A helical phenylalanine, with other nonpolar side chains and several acidic ones nearby, marks this binding site on the methylated-DNA--protein-cysteine methyltransferase of Thermoprotei. The binder is a nanobody, numbered sequentially along its chain rather than by an antibody scheme. However plausible, all structures and binding effects here are computed, not measured.

Target sequence: MDEEILYDVLEFIPMGYVTTYKALGKFLGINQRKVAYLLKNNKNPIIVPCHRVVMSNGELGGYTPYGKNFKKSLLESEGVKIVNGKVDKKCIIEDLSLLEKFY

Starting nanobody: QVQLVESGGGLVQAGGSLRLSCAASGRTLIFNLVGWYRQAPGKQRELVAAISPFGGTEYGDFVKGRFTISRGNAKNTVYLQMNSLSVEDTAVYYCAALRLGKKRPRSTEIESMDYWGQGTQVTVSS

Predicted structure:
Amino acid sequence: MDEEILYDVLEFIPMGYVTTYKALGKFLGINQRKVAYLLKNNKNPIIVPCHRVVMSNGELGGYTPYGKNFKKSLLESEGVKIVNGKVDKKCIIEDLSLLEKFY
Amino acid sequence: QVQLVESGGGLVQAGGSLRLSCAASGRTLIFNLVGWYRQAPGKQRELVAAISPFGGTEYGDFVKGRFTISRGNAKNTVYLQMNSLSVEDTAVYYCAALRLGKKRPRSTEIESMDYWGQGTQVTVSS
């Protein structure tokens, strides 16, 4: 598994949207726990937008090393709506096939 | 340098099937729009099928549902399943790839392709 591929996929997630560990795992054909592991090891989280990856239920999850509160602030500055600690479903790309409309 | 390698071509009887494969040596095609093109003697190269990184497909009008383009599970290999072949399908089939991203919009135009394979011959006998 090439973590470079995962990081490249994230660049396709537009500002104002997020995707999920599950959606990335499905797209790449790997376990979503592996996705989480690879994202945690991201050495350049500002340029590689791993903050745009949340749980399938919309909960933010962690954001190493900056923390969950910073992740929330960053997503909100990008236009992502967060209500009661969960990302609004309209902002969640639950299947990467939906990216077709942006490209 | 990216080198596209086609395989699966050959001789087949009319009504038969072939499955072509396209892969890049040393690099993945996961972020490429990948297309199959064909050229019969004396004719211009034409689009057979294309598949985007996110699953969108496009087919040449002559395909009429007989061919299916797809990606393997790892998305690094692109396949063309050709069914109900006829003599008119005899041609050299080429794989081509366009890396999508930043300022690279989607295109199936021949002139837009970044990489081309050397081609594989498909010959359909009656």

## F54V

Does the F54V variant become less sticky toward the target? Yes, it is predicted to be less sticky than the start. The binder's F54, in CDR2, rests against target F12, F27, L99 and E100. Valine probably cannot span this largely nonpolar patch, and no reliable bound arrangement emerges.

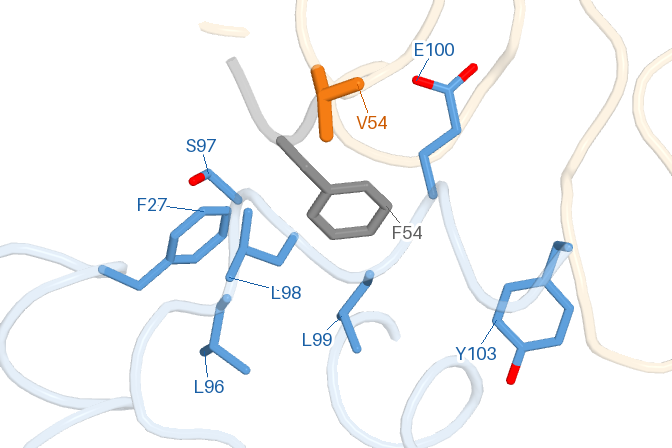
F54V is shown with the old side chain in gray, the new in orange, and target residues including F27, L99 and E100 in blue. Each close-up shows one of several predicted models, with close polar atoms joined by dashes; the description keeps to bonds found in a majority of the models.

## F54L

Is it true that the F54L variant binds less tightly than the start? It is: predicted binding is weaker. Leucine is longer than valine and also nonpolar, yet the binder's placement is again uncertain. The target's phenylalanines may need a broad aromatic partner.

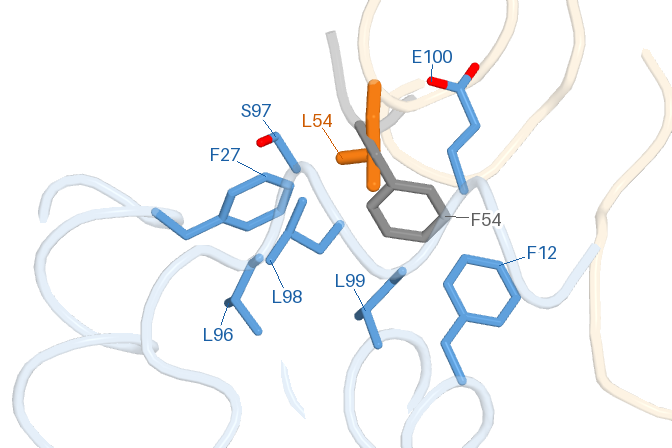
F54L appears beside target F12, F27, L99 and E100.

## T28Y and F54Q

After T28Y and F54Q, does binding go down? Yes, it is predicted to fall. The binder's T28, in CDR1, only grazes target I5 beforehand, and the variant has no dependable pose. Putting a polar amide against the nonpolar patch is a likely cost, though the tyrosine's effect cannot be separated.

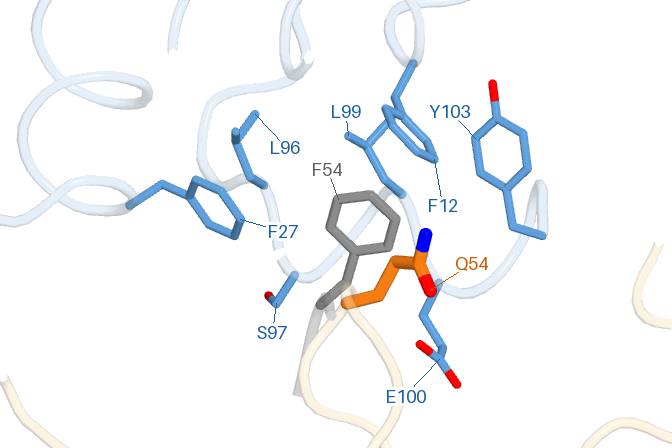
F54Q is overlaid on the earlier pose, near target F12, F27 and L99.

## F54Q and G101R

Do F54Q and G101R make the binder less effective? Yes, it is expected to bind less well. The binder's G101, in CDR3, lightly brushes target F12. Arginine there evidently does not offset losing the ring at 54, and the complex is too uncertain to assign new contacts.

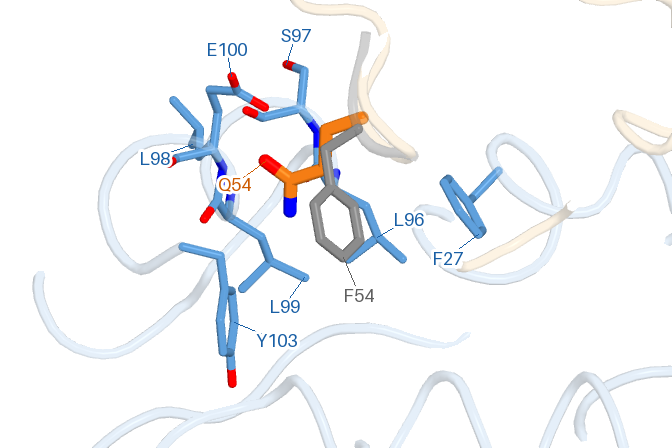
F54Q is laid onto the earlier pose beside target F27, L99 and E100.

## I30F and S52K

With I30F and S52K, is binding increased, decreased or unchanged? Decreased, by prediction. The binder's I30, in CDR1, lies against target I5 and F27, while its S52, in CDR2, hydrogen-bonds to target E100. Both replacements sound chemically compatible, but no convincing complex forms. Either may be too bulky.

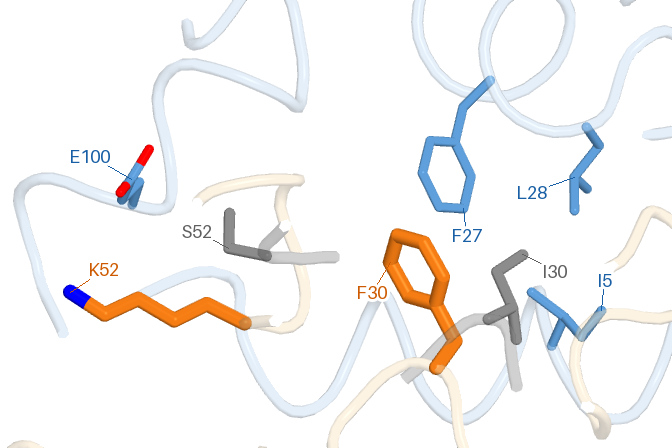
I30F and S52K are shown with target I5, F27, L28 and E100.

## G55H and R106V

Do G55H and R106V loosen the binder's grip? Yes, the modelled grip is weaker. In the start, binder G55 in CDR2 skims target E100, and R106 in CDR3 forms a salt bridge with it. The variant cannot be placed reliably, perhaps because valine removes the charge or histidine crowds the loop.

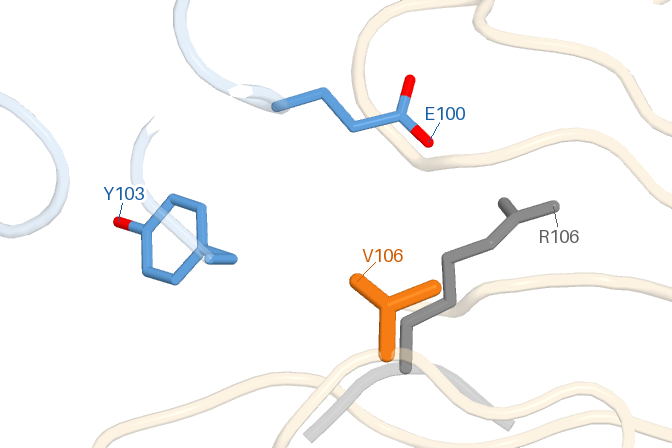
R106V appears with target E100 and Y103.

## R106L

Is it true that R106L alone binds less tightly than the start? Yes, computed binding weakens. Leucine cannot replace the salt bridge to target E100, and the pose becomes doubtful. This single edit suggests that the arginine's positive charge matters here.

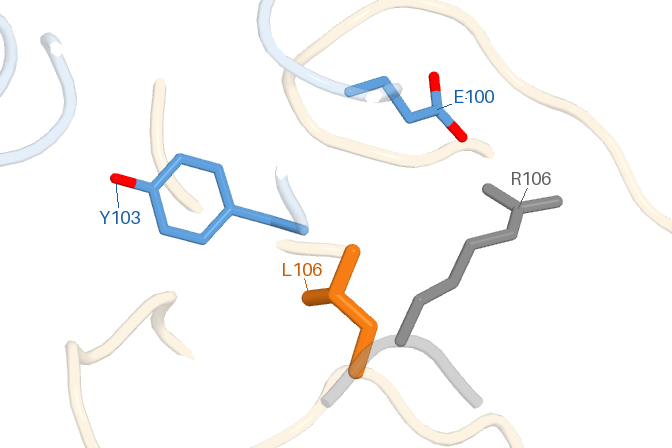
R106L is shown beside target E100 and Y103.

## L29S and F31L

Does binding drop after the CDR1 edits L29S and F31L? Yes, it is predicted to drop. The binder's F31 sits against target I5, D8, V9 and F12, whereas its L29 has no lasting target contact. The variant finds no trustworthy pose, and this result alone cannot apportion the loss.

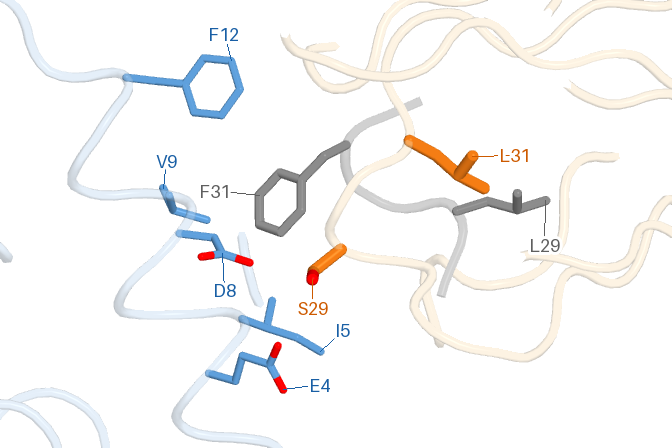
F31L and L29S are overlaid on the earlier pose, near target I5, D8, V9 and F12.

## F31L

Does F31L by itself make the binder less effective? No, it is predicted to bind far better, and becomes the best design so far. Binder L31 retains target D8, V9 and F12 and exchanges I5 for F27, while binder R27 picks up I5. The smaller side chain may seat better between the target's helices.

The previous variant differs only by L29S, which therefore accounts for its loss. Binder L29 may support the shape of CDR1.

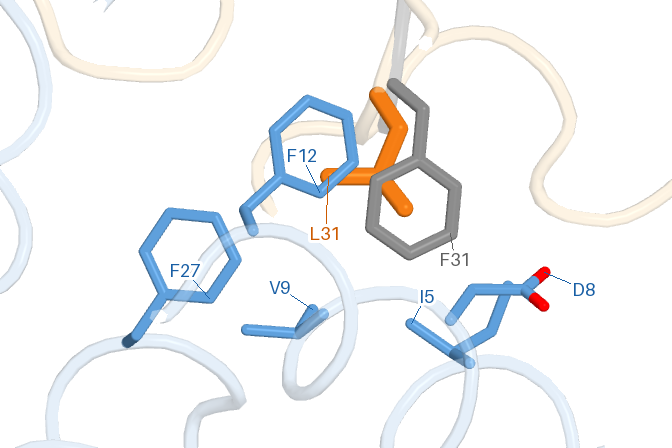
F31L appears among target I5, D8, V9, F12 and F27.

## L100M and K102P

Does adding L100M and K102P in CDR3 raise binding, lower it or leave it unchanged? It raises predicted binding, and both edits carry forward. Binder M100 lies against target F12 as leucine does, and P102 meets target E11 and F12, where lysine has no steady hold. Proline may also stiffen the loop, although neither edit is tested alone. Elsewhere, binder T28 replaces R27 against target I5, and binder I30 reaches target L28.

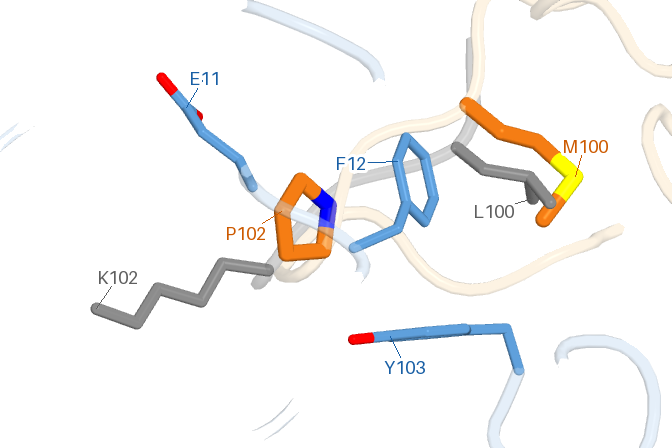
K102P and L100M are shown with target E11, F12 and Y103.

## P53V and P102K

With P53V and P102K, does the binder become less sticky? Yes, it is modelled as less sticky than the best design so far. Binder position 53, in CDR2, only grazes target F27 either way, but lysine at 102 gives up proline's close fit against target E11 and F12. Binder L31 also loses target F12 and framework K75 loses F27, though F54 gains L96. Either proline could be helping to hold its loop in shape.

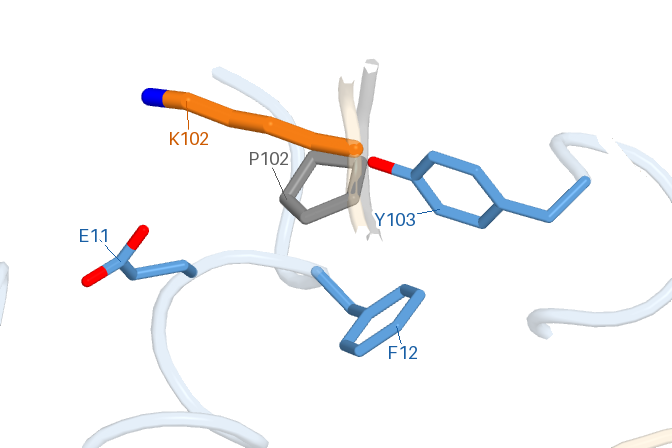
P102K appears beside target E11, F12 and Y103.

## G56N

Is it true that the G56N variant binds less tightly than the best design so far? It is, according to the prediction. The backbone of binder G56, in CDR2, hydrogen-bonds to target E100, whereas asparagine merely brushes E100 and Y103. Binder S52 loses its bond to E100 too, P102 leaves target F12, and F54 trades target S97 for L96 and Y103. Glycine probably lets this turn approach the carboxylate closely.

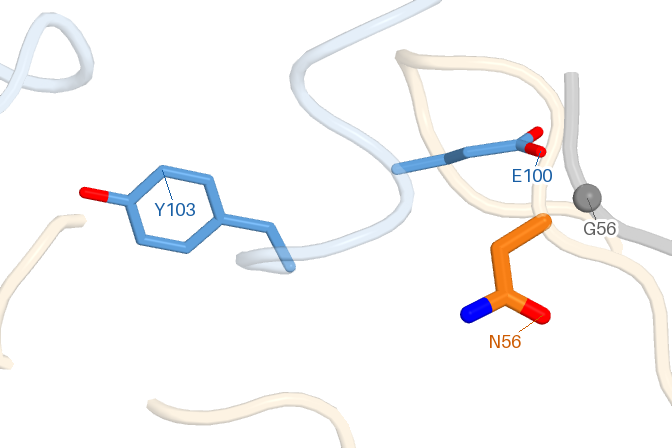
G56N is shown with target E100 and Y103.

## N32Y and G101T

After N32Y and G101T, does binding go down? No, predicted binding goes up, and both edits join the best design so far. The contacts do not explain why. Binder position 32, in CDR1, still has no stable target partner, position 101 still only skims target F12, and binder K75 loses target F27.

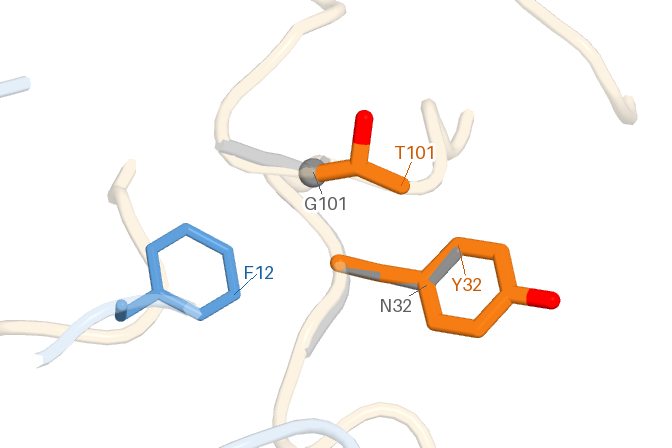
G101T and N32Y appear with target F12.

## F54M and R99I

Do F54M and R99I render the binder less effective? Yes, it is expected to bind far less well. Binder M54 keeps target F12, L99 and E100 but loses F27 and S97, and isoleucine at 99, in CDR3, forfeits the salt bridge to target D8. Binder L31 also leaves target F12, and G56 loses its bond to E100. Poorer packing and the missing charge may both contribute.

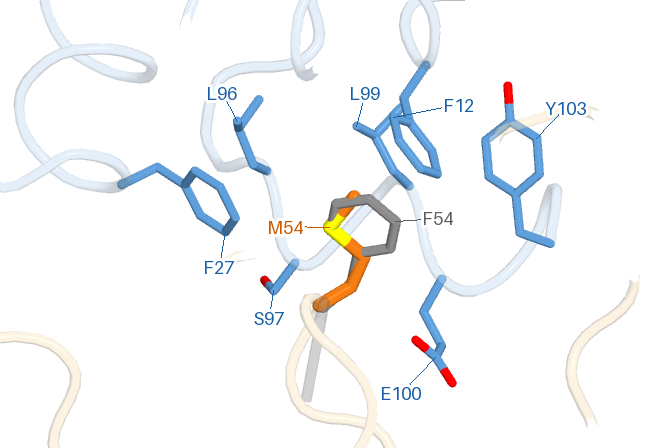
F54M is shown among target F12, F27, S97, L99 and E100.

## S52T and R99H

Do S52T and R99H leave binding increased, decreased or unchanged? Roughly unchanged in the prediction, so neither is kept. Binder T52 preserves the hydrogen bond to target E100 and adds packing against it, while H99 loses the bridge to target D8. That bridge may be dispensable, or threonine may compensate for it.

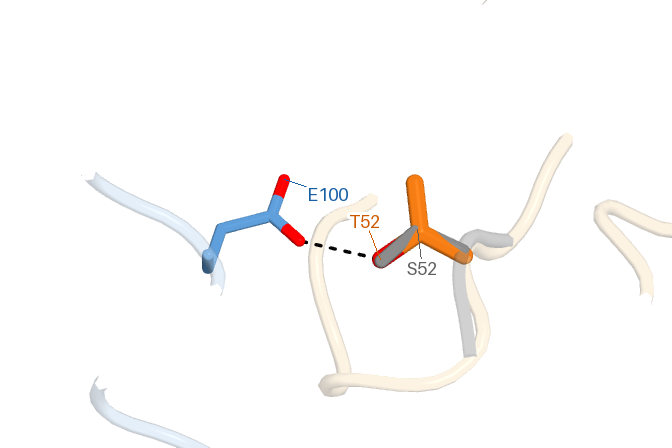
S52T appears beside target E100.

## S52D and F54I

Does the variant with S52D and F54I cling less well? Yes, predicted binding is much weaker, with no credible pose. Aspartate replaces the hydroxyl that bonds to target E100 with a charge likely to repel it. Isoleucine removes the ring that lies against target F12, F27 and L99. Either edit could be responsible.

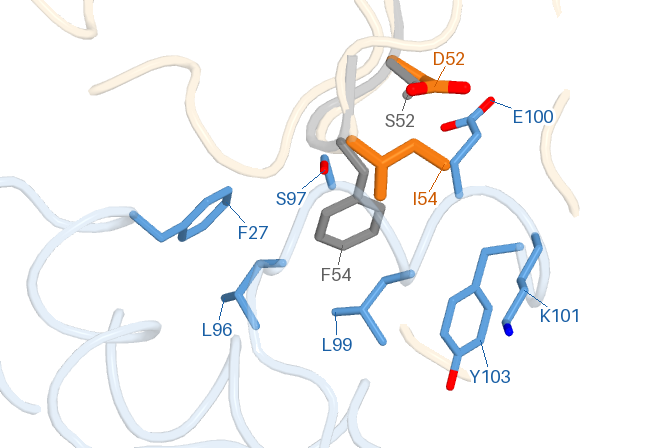
F54I and S52D are laid onto the earlier pose near target F27, L99 and E100.

## The overall best

Which design ranks highest? It carries F31L, N32Y, L100M, G101T and K102P, has a confidently modelled interface, and is predicted to bind far better than the start.

Its sequence: QVQLVESGGGLVQAGGSLRLSCAASGRTLILYLVGWYRQAPGKQRELVAAISPFGGTEYGDFVKGRFTISRGNAKNTVYLQMNSLSVEDTAVYYCAALRMTPKRPRSTEIESMDYWGQGTQVTVSS

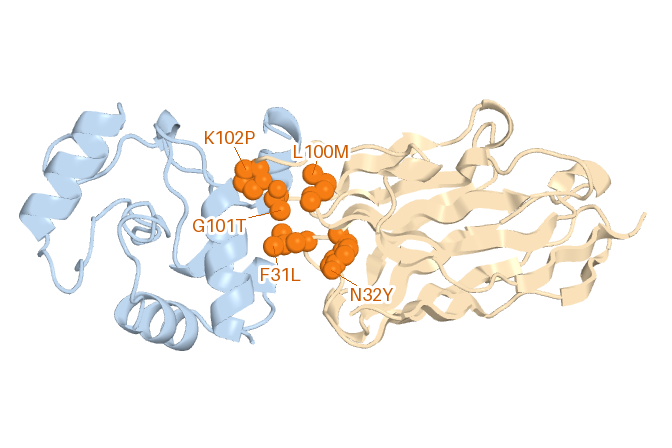
The final complex shows the target in pale blue and the binder in pale orange, with side chains that differ from the start as orange spheres.

What does this target want from a binder? The predictions favor well-fitted nonpolar side chains around target F12 and F27: phenylalanine at binder position 54 and leucine at 31, with I30 and P102 extending the packing. Target E100 is best served by a small hydroxyl side chain at binder position 52, glycine at 56 and arginine at 106. The need for binder R99 opposite target D8 is less clear, and Y32, M100, T101 and P102 are supported only by paired edits.

The predictions disfavor nonaromatic replacements at 54, serine in place of L29, asparagine at 56 and loss of the charge at 106. Charged side chains at 52 also look risky, though they appear only alongside other edits.